# A nanobody against the helical face of LYR motif-containing protein 2

The surface that this nanobody covered on its target, LYR motif-containing protein 2 from tetrapods, was almost entirely helical, with aromatic and aliphatic side chains lying among charged ones. All structures and binding outcomes described here were computed, and none came from an experiment.

Target sequence: MAASRLPPTALTLKQFLRRQQVLQLYRKILQAIRRVPNEADRHYLRDWAREEFKRNKNATHEDAIMMMITQGNLQLQELERTLNLAQT

Starting binder sequence: EVQLVESGGGLVQPGGSLRLSCAASGFIFGLKAMSWVRQAPGKGLEWVATIGVLNSRIDYVDSVQGRFTISRDNAKKSLYLQMNSLRAEDTAVYYCARRAKPSSRSVDDIDKRGQGTLVTVSS

One helical stretch of the target presented Asp41, Tyr44, Leu45, Trp48, Glu52 and Arg55, and another presented Gln75, Glu78, Leu79 and Thr82. The binder met them with its loops CDR1, CDR2 and CDR3, and with framework residue Asn74. Numbering is sequential along each chain and follows no antibody scheme. Each variant was built from, and compared with, the best design so far, called the baseline.

## The loops around target Tyr44 and Trp48

With glutamine in place of Lys32 and tyrosine in place of Lys101, there was reason to expect much weaker binding. Binder Lys32 had formed a salt bridge with target Asp41 and rested against Tyr44, which binder Lys101 only grazed. The variant could not be placed reliably on the target. Losing the charge pair may have mattered, but so may the added ring.

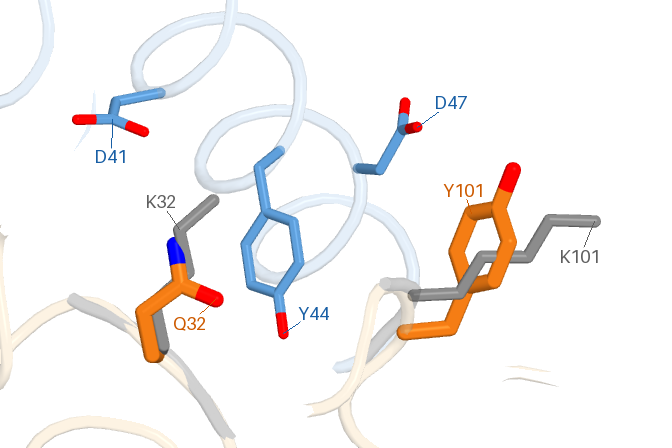
Glutamine in place of Lys32 and tyrosine in place of Lys101, overlaid on the baseline pose near target Asp41 and Tyr44, with old side chains gray, new ones orange and target residues blue. The close-ups each come from a single predicted structure, whose polar contacts are dashed; only those that persist from model to model count as bonds in the text.

The computed binding call for proline in place of Ile28 and phenylalanine in place of Leu54 was essentially no change, and the baseline stayed. The proline gave up contacts with target Pro37 and Ala86. The phenylalanine kept leucine's contacts with target Trp48, Gln75, Glu78 and Leu79 and added Leu45. This patch apparently had room for a ring, although a gain and a loss could have cancelled.

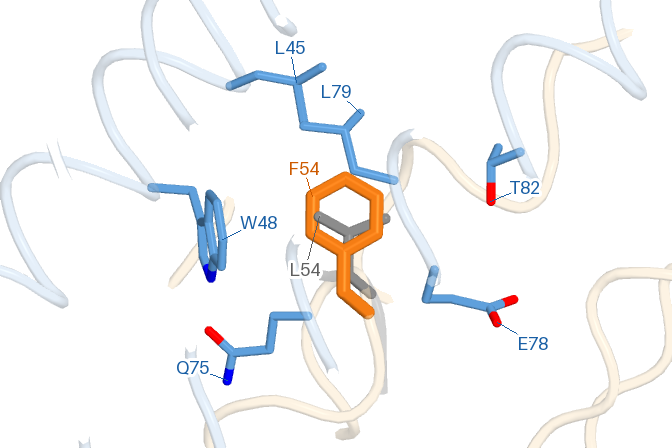
Phenylalanine in place of Leu54, among target Leu45, Trp48, Gln75, Glu78 and Leu79.

The variant with isoleucine in place of Val53 and lysine in place of Arg57 had far lower predicted affinity than the baseline. Binder Val53 had lain against target Tyr44 and Trp48, while binder Arg57 paired with target Glu52, close to the like-charged Arg55. Both substitutions were conservative, yet no dependable complex emerged, and the old contacts did not reveal why.

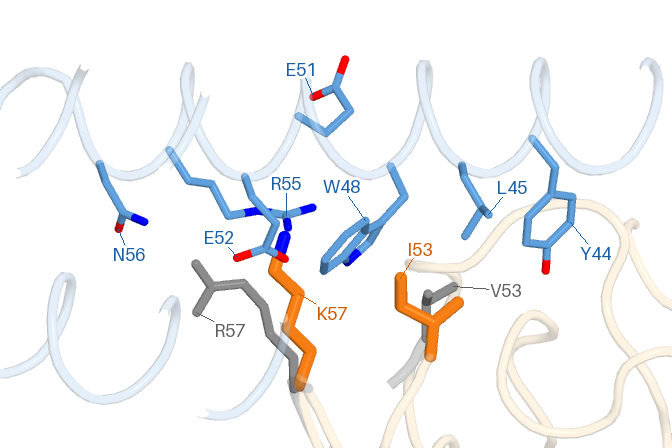
Isoleucine in place of Val53 and lysine in place of Arg57, overlaid on the baseline pose near target Tyr44, Trp48, Glu52 and Arg55.

When the binder carried glutamate in place of Gly30, aspartate in place of Ser56 and valine in place of Ala100, modelled affinity fell sharply. The original residues had only brushed the target, at Thr82, at Trp48 and Gln75, and at Tyr44, respectively. The variant's position was uncertain, but adding carboxylates opposite an already acidic surface plausibly caused repulsion.

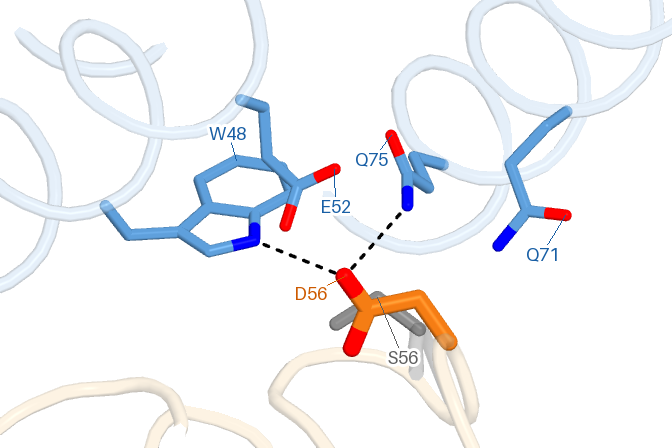
Aspartate in place of Ser56, near target Trp48, Glu52 and Gln75.

Predicted affinity for the variant with isoleucine in place of Leu31, glutamine in place of Arg99 and tyrosine in place of Lys101 went down steeply. Binder Leu31 had nestled against target Val36, Leu45 and Thr82, and binder Arg99 had made a backbone hydrogen bond to target Tyr44. Isoleucine branches nearer the backbone than leucine and may have fitted poorly, but without a credible complex the cause remained open.

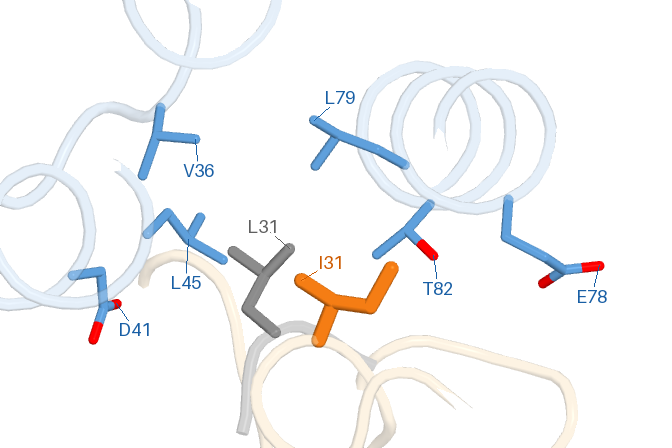
Isoleucine in place of Leu31, near target Val36, Leu45 and Thr82.

There was reason to expect that alanine in place of Gly30, together with glutamine in place of Arg99, made binding stronger. Alanine's methyl group turned a glancing contact with target Thr82 into packing. The glutamine preserved the backbone hydrogen bond to target Tyr44, which evidently did not require arginine. Elsewhere, binder Ser56 settled against target Trp48, and binder Arg57 lost its salt bridge to target Glu52. Neither substitution was tested alone, and both entered the new baseline.

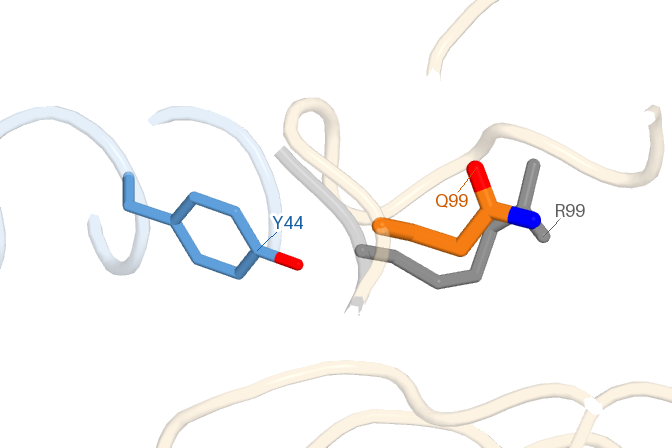
Glutamine in place of Arg99, beside target Tyr44.

## Contacts spanning both helical stretches

The predicted binding call for histidine in place of Lys32, asparagine in place of Leu54 and tryptophan in place of Pro102 was a large loss. These substitutions removed the positive charge facing target Asp41, put a polar amide by target Leu79, and added bulk where binder Pro102 had fitted against target Tyr44, Asp47 and Trp48. Any of them might explain why no convincing bound arrangement was found.

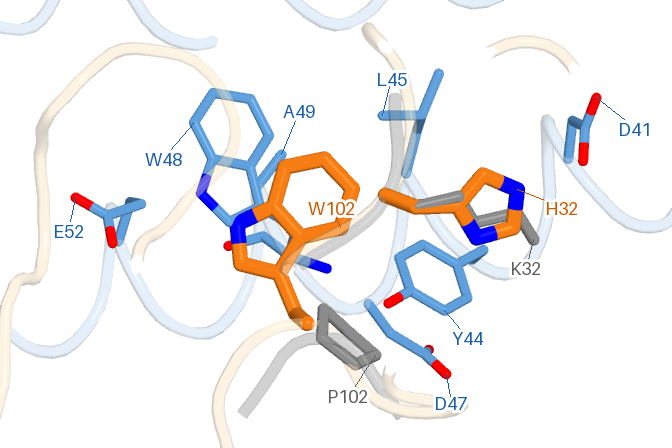
Tryptophan in place of Pro102 and histidine in place of Lys32, overlaid on the baseline pose near target Asp41, Tyr44, Asp47 and Trp48.

With isoleucine in place of Ala33, threonine in place of Leu54 and isoleucine in place of Ala100, computed affinity was far below the baseline's. Binder Ala33 had made a backbone hydrogen bond to target Tyr44, and binder Ala100 lay just within reach of the same residue. Larger, branched side chains may have crowded that region, though the model was too uncertain to show it.

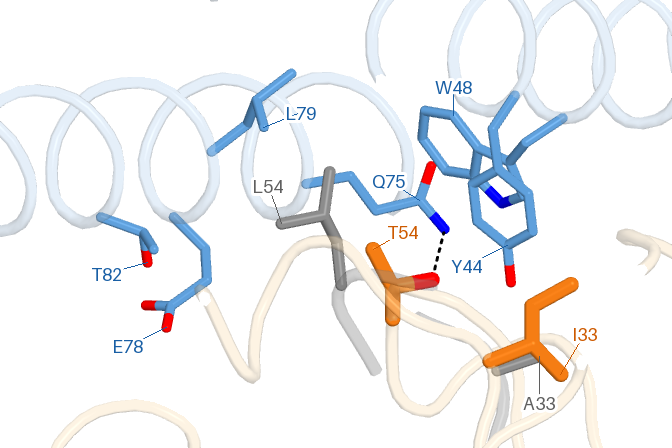
Threonine in place of Leu54 and isoleucine in place of Ala33, near target Tyr44, Trp48, Glu78 and Leu79.

When the binder received tyrosine in place of Leu31 and threonine in place of Leu54, predicted affinity roughly held. The tyrosine retained contact with target Leu45 and Thr82 and also reached Val36, Asp41 and Leu79. The smaller threonine let go of target Trp48 and Gln75, and binder Lys32 lost its salt bridge. Wider packing in CDR1 may have offset these losses. The baseline was kept, but threonine alone now seemed a less likely cause of the preceding drop.

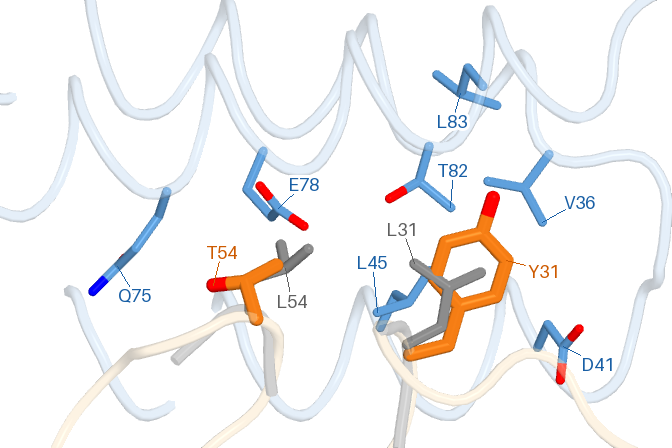
Tyrosine in place of Leu31 and threonine in place of Leu54, near target Val36, Asp41, Leu45, Glu78 and Thr82.

## CDR2 and target Trp48

Predicted affinity went up with isoleucine in place of Phe29 and proline in place of Val53, and this variant became the baseline. Binder position 29 made no steady target contact in either form. The proline stayed against target Trp48 but lost Tyr44, while binder Leu31 gained contact with target Asp41, and binder Ser56 with target Gln75. Proline restricts the backbone, so it may have held CDR2 in a favorable shape, although an indirect effect from position 29 was also possible.

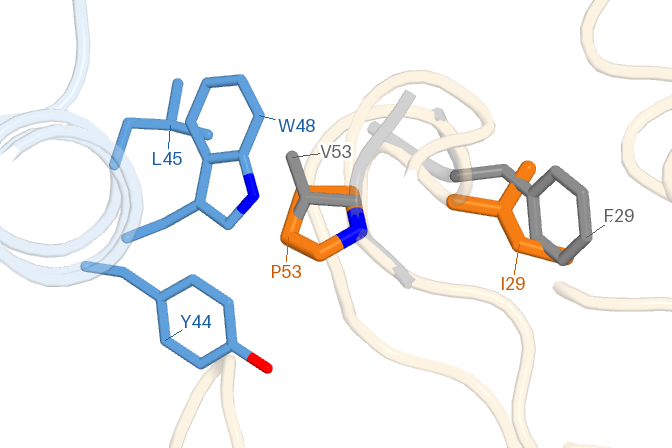
Proline in place of Val53 and isoleucine in place of Phe29, with target Tyr44, Leu45 and Trp48.

Valine in place of Pro53, combined with valine in place of Lys101, gave reason to expect weaker binding. The restored Val53 touched target Tyr44 again, but the contacts just gained by binder Leu31 and Ser56 disappeared. Binder position 101 remained marginal to the interface. This reversal supported a role for proline, though the second substitution prevented a clean test.

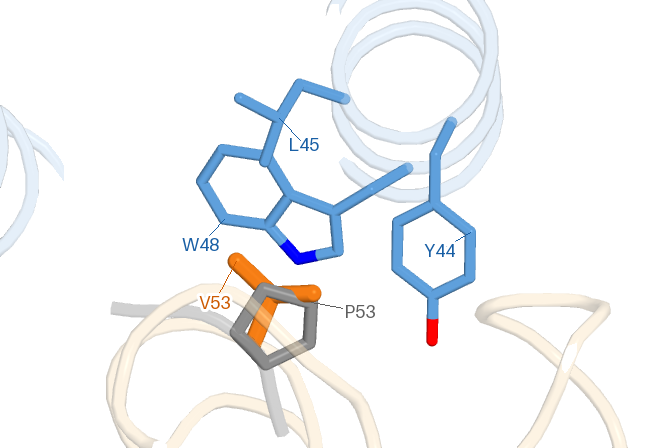
Valine in place of Pro53, beside target Tyr44, Leu45 and Trp48.

For tyrosine in place of Leu54 and aspartate in place of Pro102, the computed binding call was a heavy loss. No trustworthy complex was obtained. Phenylalanine had been accommodated at binder position 54 on an earlier baseline, so ring size alone was an unlikely explanation. The tyrosine hydroxyl may have been hard to bury, or the aspartate may have been repelled by target Asp47, against which the proline had rested.

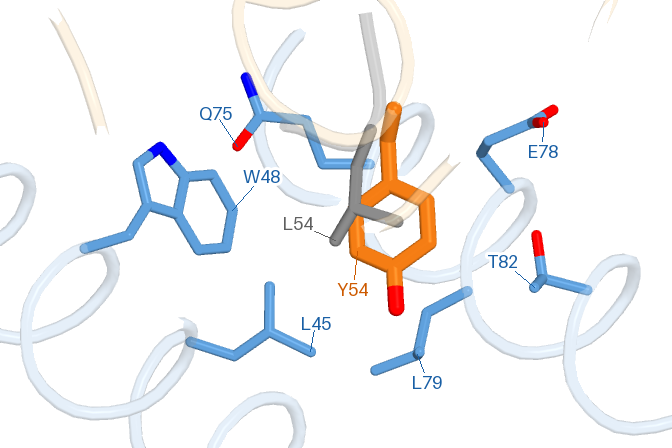
Tyrosine in place of Leu54, overlaid on the baseline pose among target Trp48, Gln75, Glu78 and Leu79.

The variant with isoleucine in place of Leu54, glycine in place of Ser56 and glutamate in place of Ser103 had much lower modelled affinity than the baseline. Isoleucine touched the same target residues as leucine. Glycine, however, forfeited serine's hydrogen bond to target Trp48 and its packing against Trp48 and Gln75, and may have loosened the loop. The glutamate gained a salt bridge with target Arg55 but also lay against Glu51 and near Glu52, where like charges could have cancelled the benefit.

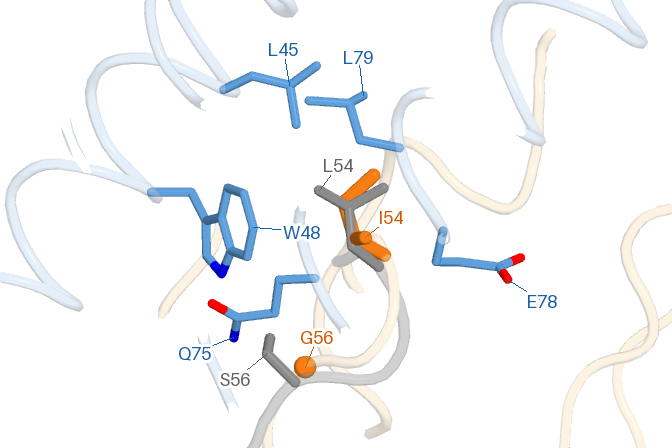
Isoleucine in place of Leu54 and glycine in place of Ser56, near target Trp48, Gln75, Glu78 and Leu79.

When the binder carried alanine in place of Leu54, tryptophan in place of Arg57 and tyrosine in place of Ala100, expected affinity fell a long way. Alanine kept only target Leu79 from leucine's patch, while the tryptophan and tyrosine merely skimmed target Glu52 and Tyr44, respectively. New backbone hydrogen bonds, from binder Ser56 to target Gln75 and from binder Lys101 to target Tyr44, apparently could not make up for the lost packing.

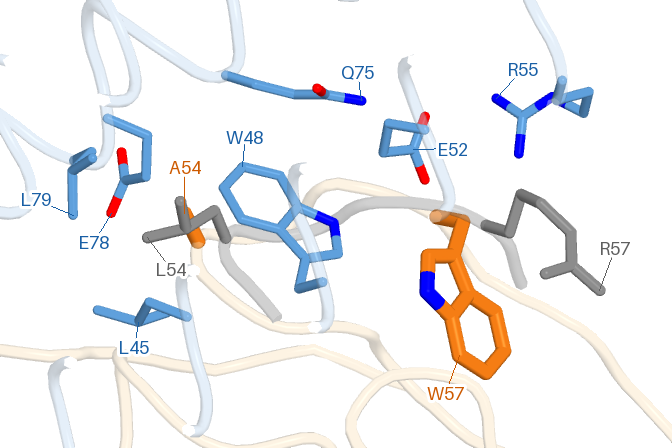
Alanine in place of Leu54 and tryptophan in place of Arg57, near target Trp48, Glu52, Arg55 and Leu79.

## The surface around target Asp41 and Tyr44

Predicted affinity went down with histidine in place of Lys32, glutamate in place of Lys101 and alanine in place of Pro102. Histidine exchanged the salt bridge to target Asp41 for a hydrogen bond and stayed against Tyr44. Alanine lost contact with target Asp47 but gained a backbone hydrogen bond to Tyr44. The glutamate hardly touched the target, although the binder's overall shift toward negative charge may have suited this acidic face poorly.

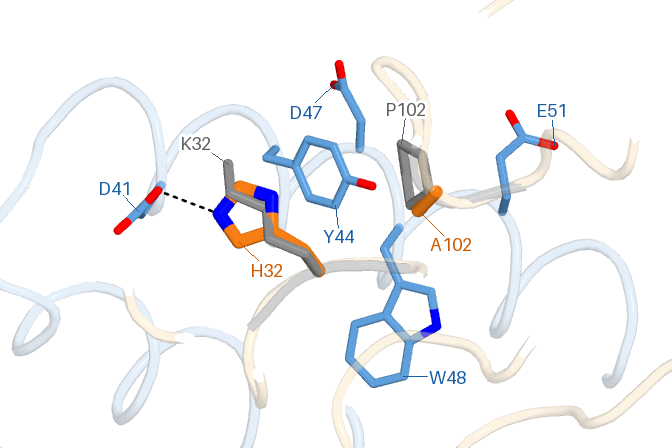
Alanine in place of Pro102 and histidine in place of Lys32, near target Asp41, Tyr44, Asp47 and Trp48.

With phenylalanine in place of Ile29, arginine in place of Leu31 and tyrosine in place of Lys32, there was reason to expect stronger binding. Arginine preserved leucine's packing against target Asp41, Leu45 and Thr82, took over the salt bridge to Asp41, and hydrogen-bonded to both the backbone and the side chain of Thr82. Its long aliphatic stem and charged tip seemed well matched to this mixed patch. The tyrosine hydrogen-bonded to target Asp41 and lay against it and Tyr44, while binder Phe29 made no steady contact. Binder Ile28, Pro53 and Asn74 also gained packing against target Thr82, Leu45 and Glu78, respectively. The substitutions shared the credit and were carried forward together.

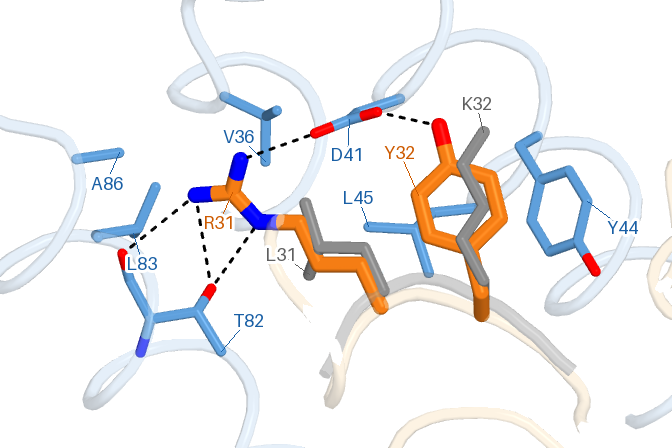
Arginine in place of Leu31 and tyrosine in place of Lys32, near target Asp41, Tyr44, Leu45 and Thr82.

## The whole interface

That variant was the best overall, with a confidently modelled interface and far stronger predicted binding than the start. It differed from the starting binder by Ala30, Arg31, Tyr32, Pro53 and Gln99.

Final binder sequence: EVQLVESGGGLVQPGGSLRLSCAASGFIFARYAMSWVRQAPGKGLEWVATIGPLNSRIDYVDSVQGRFTISRDNAKKSLYLQMNSLRAEDTAVYYCARQAKPSSRSVDDIDKRGQGTLVTVSS

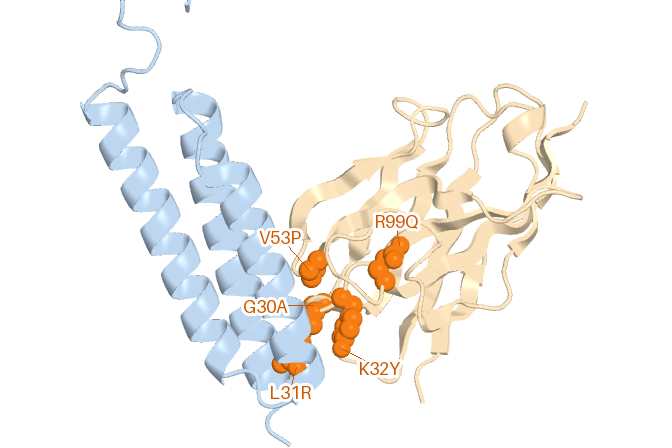
The final complex, with the target pale blue, the binder pale orange and the side chains that differ from the start as orange spheres.

In CDR1, the predictions favored a small side chain at position 30 against target Thr82, a long cationic one at 31 spanning target Asp41, Leu45 and Thr82, and an aromatic hydrogen-bond donor at 32, at least when paired with that arginine. In CDR2 they favored proline at 53, a leucine-sized or somewhat larger hydrophobic group at 54, and serine at 56, all gathered around target Trp48. Binder Ala33 and Gln99 held target Tyr44 through backbone hydrogen bonds, compact Pro102 covered target Tyr44, Asp47 and Trp48, and framework Asn74 hydrogen-bonded to target Glu78.

The predictions disfavored variants that added acidic residues to the loops, enlarged binder Ala33 or Ala100, or replaced Ser56, Arg57, Lys101 or Pro102. Shrinking Leu54 was tolerated only alongside broader packing from position 31. Because every substitution came with others, these cautions applied most firmly to the combinations tried.